Biochemist: Which surface does this nanobody cover on its target, the NifU N-terminal domain-containing protein from Mycoplasma amphoriforme? Both chains are numbered sequentially, without an antibody scheme.

Target: MDNFDFYLKIKDHQIIDIKYCGEGCVISISANEILCENILEKSQTKAIKIFENFLQLVTTGKPILKSALPEIFFVFDKLYLQPGRINCASLATNSLLKFLESHS

Starting nanobody: QVQLQESGGGLVQPGGSLRLSCAASGSISSDYVMGWYRQAPGKQREPVAISIDERSTSYAEPVKGRFTISRDNAQNKVYLQMNSLKPEDTAVYYCWLVIDEEPGPSWGQGTQVTVSS

Predicted starting complex, target first:
């Protein structure tokens, strides 16, 4: 079972640090690592767009807006064909998106 | 705990090619994610190539079409073929691996790639 806690530092509407602890499957750990590296030093607005587009990608195979999502995330564009892995890829993003939207 | 060791870095002229290798210790199941990251001086470490499995790979935009990630499970090795190298590819390149039951990814110690005339 995947279980992660995320820790963010936000200054001047930018994410200046992000890290997590916990455990999970190889897909969730990989998604967490790629997410953290791509939202670090980004504005909250940009991070939210990345999260929304990533969630669309892992659930449907396509982002909302292709240019809003860094190319490396497309390694997950076939996960929607494996319904059991979608939760692994999306767990952290759903939590982080909810947090950022409630604190913006 | 998996340990990773990179090799194959060096000095190459623009337009040249290098093949990086990453040797992994121990037995690695078929269910792992692997990749290559790089860090240029004064910049954050960034992903270069990621592979979830044999058929799901992605590349960072600046290297797409020039770099190819591959794996050899029989030898527990991961490769990065780098073609048409440019000065902006100069960085320390790190092998990166995620397997089940590890608290996070395993990182190699890095291999320097320098592209200069």
């Amino acid at each position: 079972m995947d279980n992660f806690d995320f820790y963010l530092k936000i200054k001047d509407h930018q994410i200046i640090d992000i890290k997590y602890c916990g455990e999970g499957c190889v897909i969730s750990i990989s998604a967490n690592e790629i997410l953290c590296e791509n939202i670090l030093e980004k504005s909250q607005t940009k991070a939210i767009k990345i999260f929304e587009n990533f969630l669309q990608l892992v659930t449907t195979g396509k982002p909302i807006l292709k240019s809003a999502l860094p190319e490396i995330f497309f390694v997950f564009d076939k996960l929607y064909l494996q319904p059991g892995r979608i939760n692994c890829a999306s767990l952290a993003t759903n939590s982080l998106l909810k947090f950022l939207e409630s604190h913006s | 705990q998996v340990q990773l060791q990179e090799s194959g870095g060096g000095l190459v002229q623009p337009g040249g090619s290098l093949r990086l290798s990453c040797a992994a210790s121990g037995s690695i199941s078929s269910d792992y994610v692997m990749g290559w990251y790089r860090q240029a001086p004064g910049k954050q470490r960034e992903p270069v190539a990621i592979s979830i499995d044999e058929r799901s790979t992605s590349y960072a935009e600046p290297v797409k079409g020039r770099f190819t990630i591959s794996r050899d499970n029989a030898q527990n090795k991961v490769y990065l073929q780098m073609n048409s190298l440019k000065p902006e590819d100069t960085a320390v390149y790190y092998c990166w691996l995620v397997i089940d039951e590890e608290p996070g990814p395993s990182w190699g110690q890095g291999t320097q790639v320098t592209v200069s005339s």

Structural biologist: A largely helical face, with target V26, I27, I29, I34, I72, V75 and F76 bordered by charged residues and a loop. All structures and binding effects here are computed, not measured.

Biochemist: Round one is V98N, in CDR3. The valine rests against target V26 and I29.

Structural biologist: It underperforms badly in silico, with no reliable pose. A polar amide probably suits those hydrocarbon neighbours poorly.

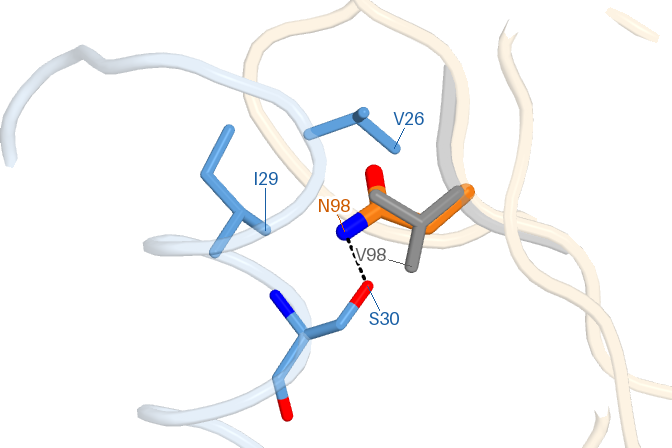
V98N near target V26, I29 and S30, with the old side chain gray, the new orange and target residues blue. Throughout, dashed lines are the polar contacts of just the one model drawn; a bond that most other predictions lack is treated as absent in the text.

Biochemist: And I52Q/S56I, in CDR2? I52 contacts target I27, V75 and F76, while S56 grazes V75 and K78.

Structural biologist: The modelled interface deteriorates sharply, leaving the placement uncertain. I suspect glutamine in that greasy patch, but the edits aren't separated.

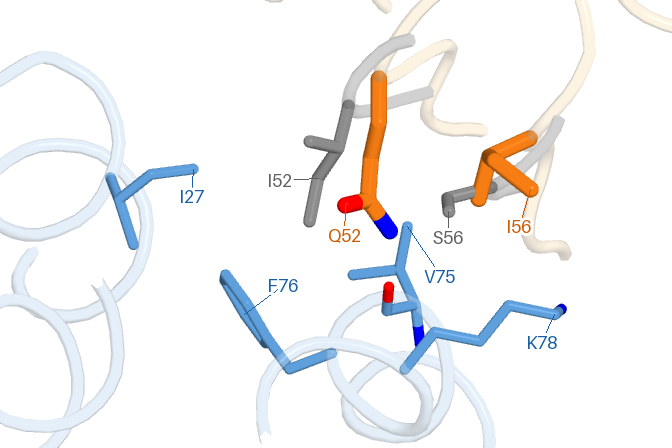
I52Q/S56I overlaid on the earlier pose, with target I27, V75, F76 and K78.

Biochemist: Next is Y32M/V98I. Y32, in CDR1, brushes target V26; V98 meets V26 and I29.

Structural biologist: The pair is predicted to diminish binding. M32 makes no lasting contact. I98 keeps valine's partners and adds target S30, which binder W96 loses. Crowding is possible, though either edit could be responsible.

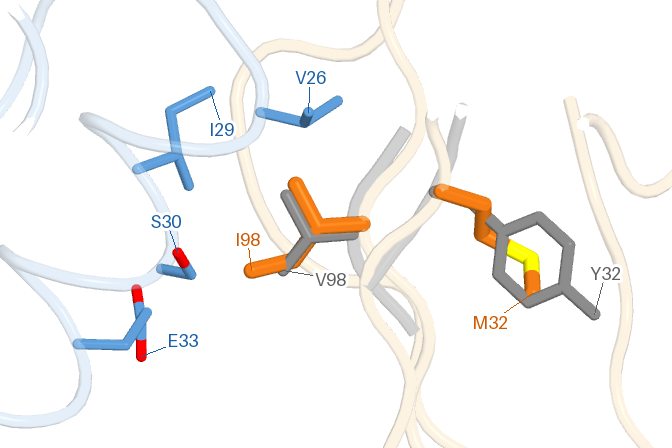
Y32M/V98I with target V26, I29, S30 and E33.

Biochemist: What about S56W, replacing the serine that skims target V75 and K78?

Structural biologist: It underperforms in silico and has no dependable pose. The rigid, bulky ring may be hard to accommodate.

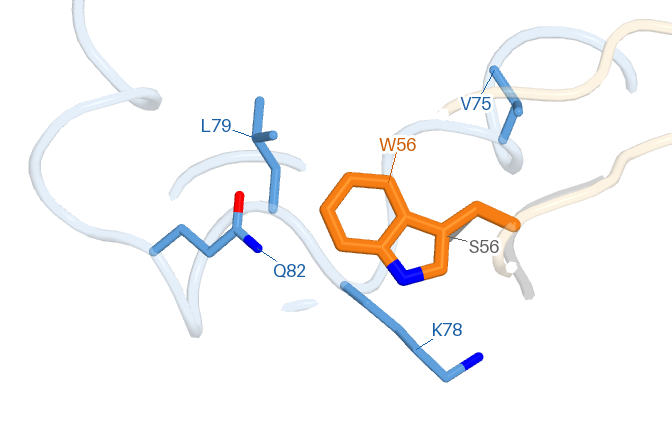
S56W with target V75, K78, L79 and Q82.

Biochemist: And V98W, against target V26 and I29?

Structural biologist: Predicted binding diminishes greatly, and no clear pose emerges. Taken with asparagine, that suggests this site needs something both nonpolar and compact.

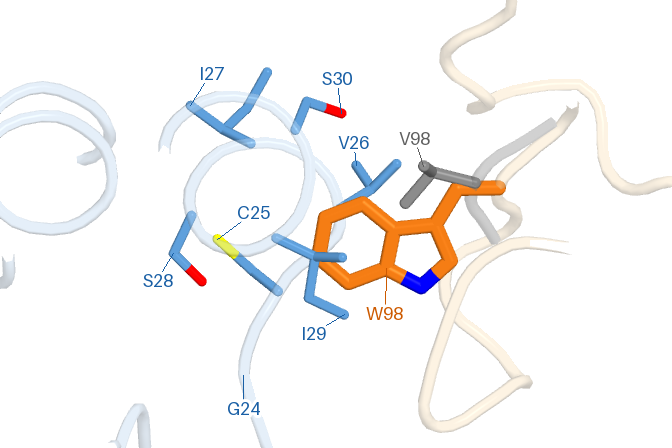
V98W overlaid on the earlier pose, with target V26, I29 and S30.

Biochemist: Now I99T/E101D, in CDR3. I99 lightly touches target V26 and I29; E101 has no steady partner.

Structural biologist: The modelled interface holds level. T99 grazes V26 and D101 stays free, while binder D100 loses its hydrogen bond to the V26 backbone. Both edited positions seem peripheral, and the starting design remains the running best.

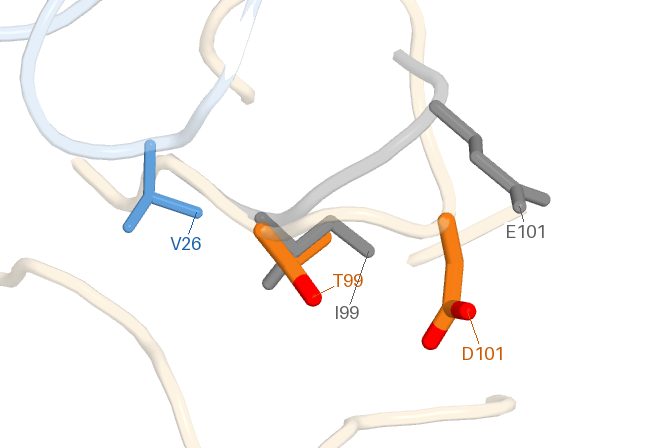
I99T/E101D with target V26.

Biochemist: What of I52L/G104Y? I52 lies against target I27, V75 and F76; G104, in CDR3, hardly reaches I29.

Structural biologist: This outperforms the start in silico and becomes the running best. L52 keeps the same partners. Y104 packs against target Y20 and C21 and hydrogen-bonds to the Y20 backbone. That wider footprint may explain the gain, though neither edit is tested alone.

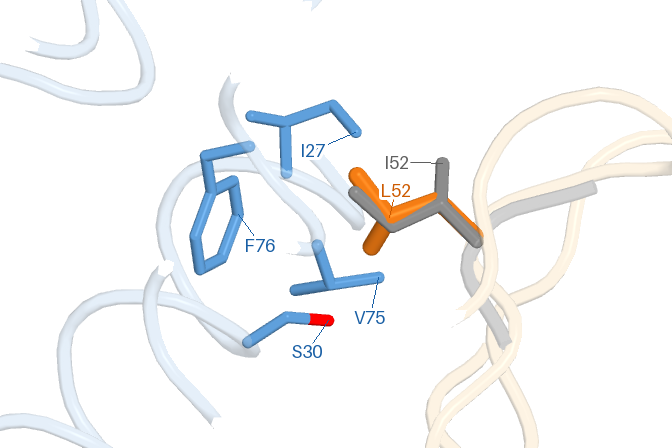
I52L with target I27, S30, V75 and F76.

Biochemist: From there, V98Q/Y104E, changing the residues on target V26 and I29 and on Y20 and C21?

Structural biologist: The modelled interface deteriorates severely, with no trustworthy pose. Both edits trade packing surface for strongly polar groups, so either could contribute.

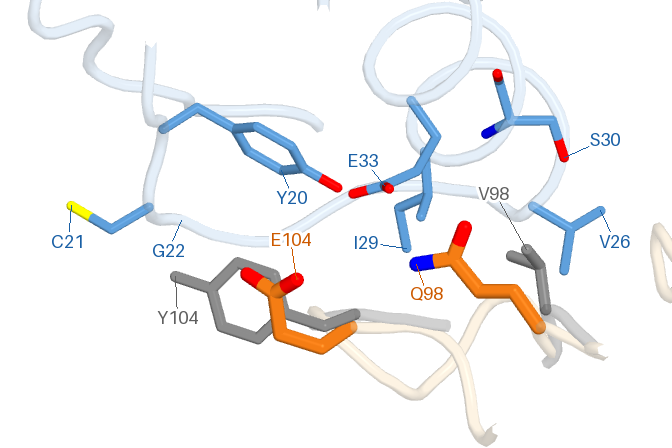
V98Q/Y104E overlaid on the earlier pose, with target Y20, C21, V26 and I29.

Biochemist: Then T57S/D100Y. T57, in CDR2, brushes target V75, and D100 hydrogen-bonds to the V26 backbone.

Structural biologist: They are predicted to diminish binding. S57 still brushes V75, while Y100 only grazes V26. The hydrogen bond goes, but I99T/E101D loses it without penalty, so that is an incomplete explanation.

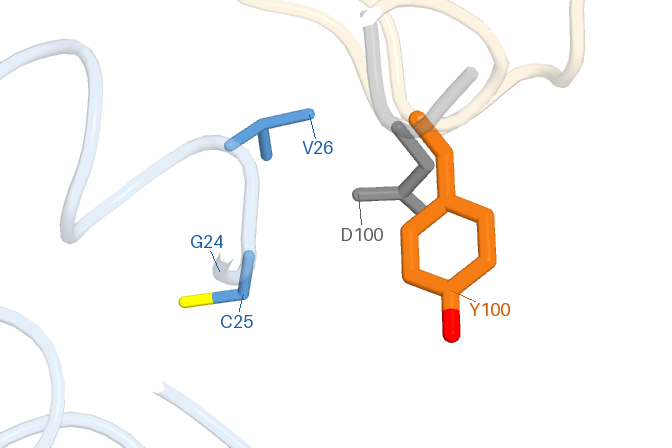
D100Y with target G24, C25 and V26.

Biochemist: How about Y32K/P105N? Y32 skims target V26, and P105, in CDR3, sits against I29 and E33.

Structural biologist: That underperforms heavily in silico, and the pose is unresolved. Losing proline may loosen the loop, but the lysine could matter too.

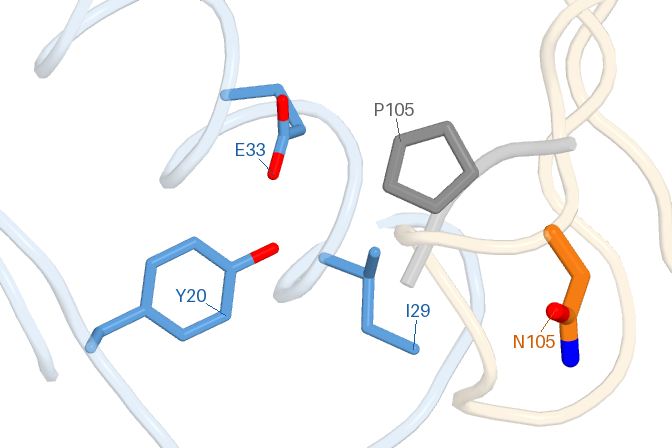
P105N overlaid on the earlier pose, with target Y20, I29 and E33.

Biochemist: Next, S58G in CDR2. The serine hydrogen-bonds to the backbone of target E71 and contacts I72 and V75.

Structural biologist: The modelled interface improves greatly, making this the running best. G58 scarcely touches I72 and V75, and binder V33 leaves target S30. But CDR3 gains backbone hydrogen bonds, E101 to target G24 and P103 to Y20, despite bringing E101 near the like-charged target E23. Removing the side chain may let the whole nanobody settle differently.

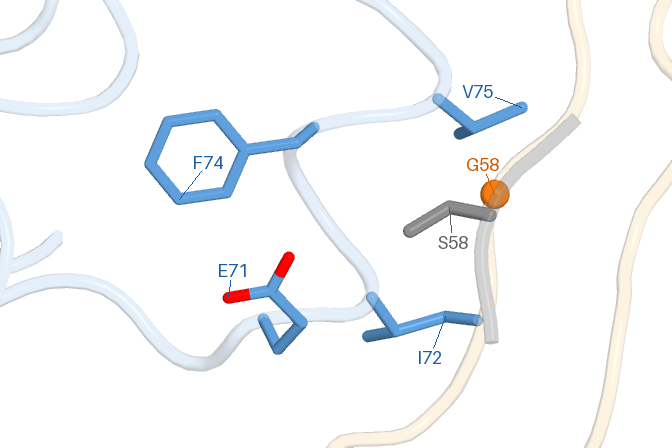
S58G with target E71, I72, F74 and V75.

Biochemist: And S56N, where serine just reaches target V75 and K78?

Structural biologist: Predicted binding is essentially unchanged. N56 brushes those residues and target R85, apparently adding little packing. Binder D31 loses its salt bridge to R85 at no evident net cost.

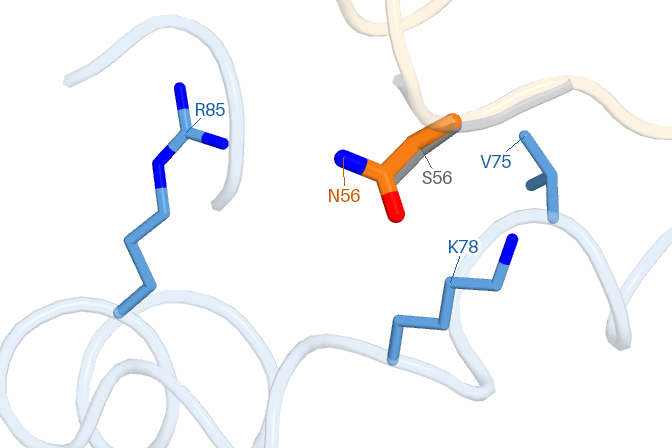
S56N with target V75, K78 and R85.

Biochemist: What about D31L/P105Y? D31, in CDR1, pairs with target R85, and P105 rests on E33.

Structural biologist: It underperforms the running best in silico. L31 finds no stable partner, while Y105 keeps E33. Binder Y104 gains target E23 and I29, but D100 and E101 lose their hydrogen bonds to V26 and G24. A shifted CDR3 may be the cost, though I can't apportion it between the edits.

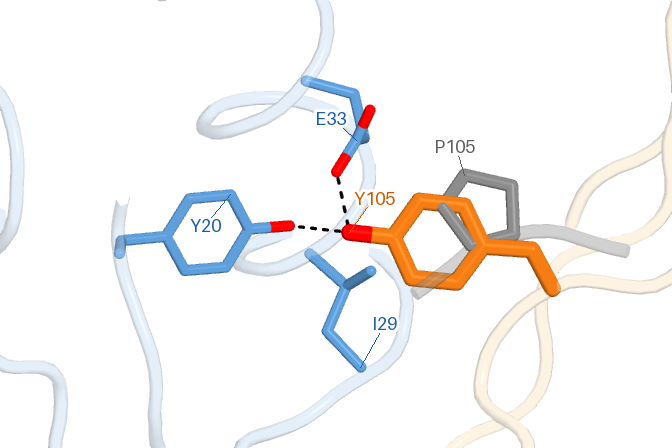
P105Y with target Y20, I29 and E33.

Biochemist: Now T57L. The threonine grazes target F74 and V75.

Structural biologist: It ties in silico. Leucine grazes the same residues, so its extra hydrocarbon seems to go unused.

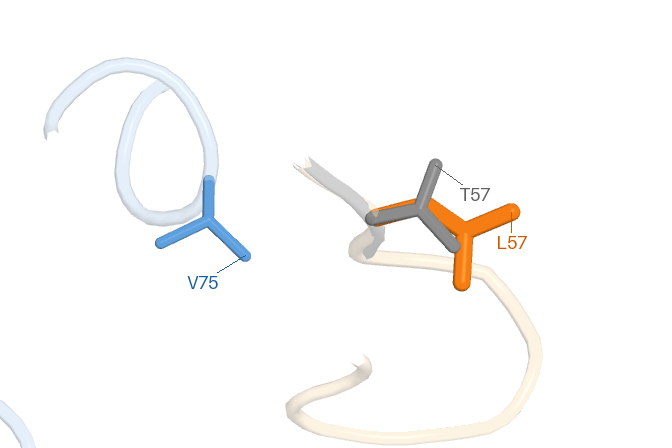
T57L with target V75.

Biochemist: And G58A, where glycine only skims target I72 and V75?

Structural biologist: The modelled interface deteriorates. Alanine packs against both, but binder E61 replaces K64 in packing on target E71, and D100 loses its hydrogen bond to V26. As with serine, even a small side chain may prop the nanobody out of position.

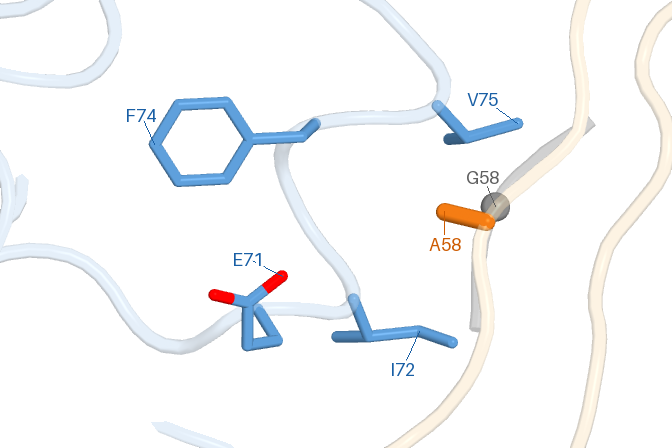
G58A with target E71, I72, F74 and V75.

Biochemist: What does D100E do to the residue bonded to the target's V26 backbone?

Structural biologist: Predicted binding hardly moves. E100 merely brushes target C25 and V26, and the backbone bonds to G24 and Y20 from binder E101 and P103 disappear. Binder P105 gains target I29, and E101 leaves E23's negative charge, perhaps compensating.

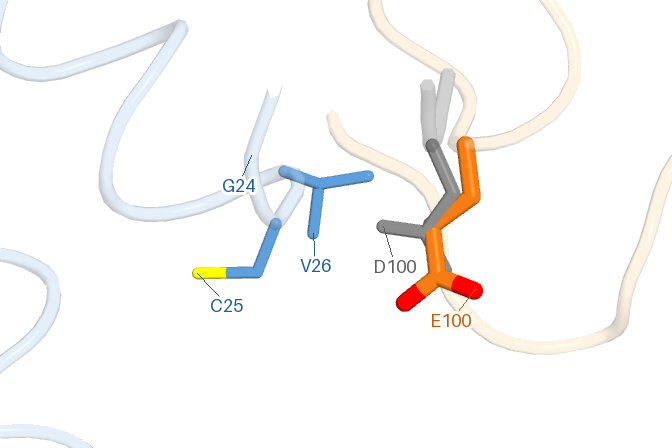
D100E with target G24, C25 and V26.

Biochemist: Next is S56M, again at the serine skimming target V75 and K78.

Structural biologist: It is predicted to boost binding and becomes the running best. M56 packs against target K78 and L79, and binder E101 gains packing on G24. A flexible, nonpolar chain probably reaches surface that serine and asparagine miss, without tryptophan's rigid bulk.

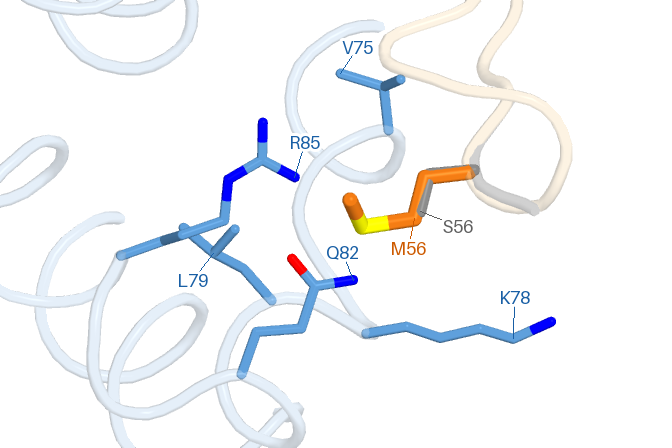
S56M with target V75, K78, L79, Q82 and R85.

Biochemist: And T57N, at that light contact with target F74 and V75?

Structural biologist: The modelled interface stays about even. N57 brushes only V75. With leucine also neutral, this side chain seems to contribute little.

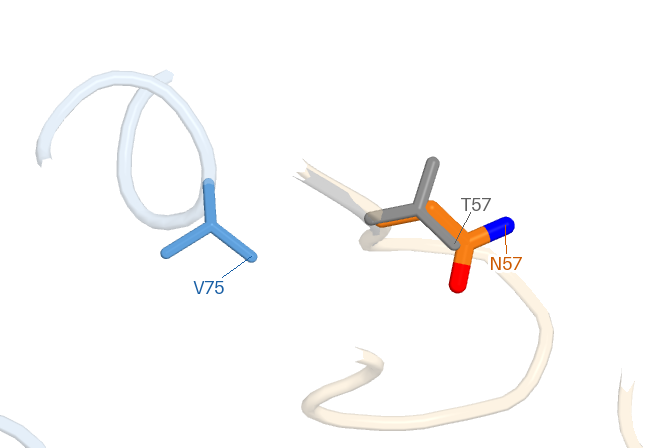
T57N with target V75.

Biochemist: What about I50N, in CDR2? The isoleucine nestles against target I34, I72 and V75.

Structural biologist: It is predicted to diminish binding drastically, and no convincing pose remains. Those nonpolar side chains offer an amide no hydrogen bonds, which is the likely problem.

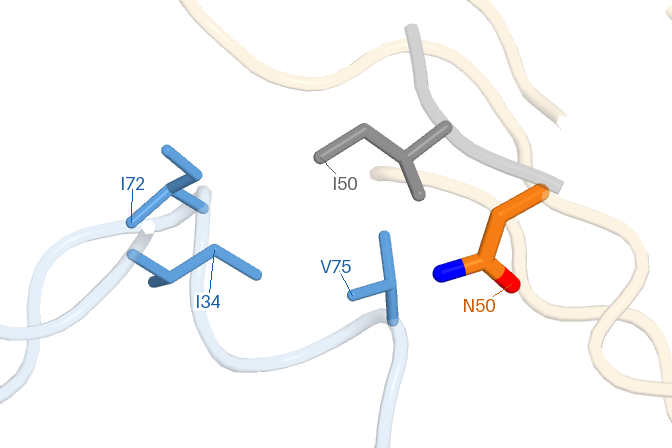
I50N with target I34, I72 and V75.

Biochemist: Which design comes out best overall?

Structural biologist: The one carrying I52L/S56M/S58G/G104Y. It far outperforms the start in silico, with a confidently predicted interface.

Final nanobody: QVQLQESGGGLVQPGGSLRLSCAASGSISSDYVMGWYRQAPGKQREPVAISLDERMTGYAEPVKGRFTISRDNAQNKVYLQMNSLKPEDTAVYYCWLVIDEEPYPSWGQGTQVTVSS

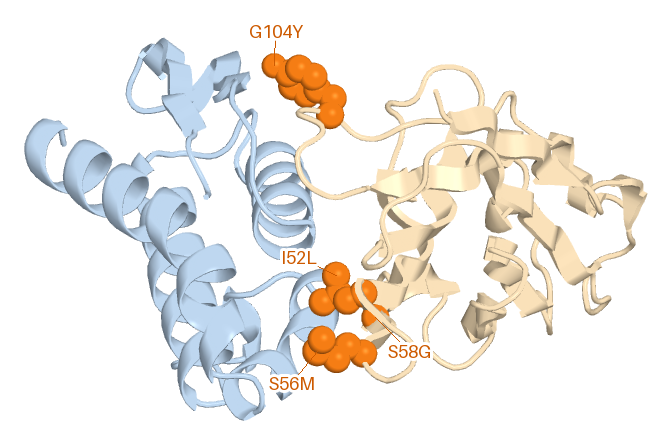
The final complex, with the target pale blue, the binder pale orange and side chains that differ from the start as orange spheres.

Biochemist: So what does this target want from a binder?

Structural biologist: The predictions favor a closely fitting nonpolar core: binder I50 against target I34, I72 and V75, L52 against I27, V75 and F76, and compact V98 against V26 and I29. They favor glycine at binder position 58 and flexible methionine at 56, reaching target K78 and L79. Y104, at target Y20, is worth keeping, though its benefit is never separated from L52's.

Around that core, binder W96 and P105 rest on target E33, Y37 hydrogen-bonds to E37, and K64 and D53 form salt bridges with E71 and R85. Binder position 57 appears tolerant, as do 99, 100 and 101 for the modest edits tried. The predictions argue against asparagine at 50 or 98, tryptophan at 56 or 98, and even a small side chain at 58. Edits replacing P105 also fare poorly, though always in pairs.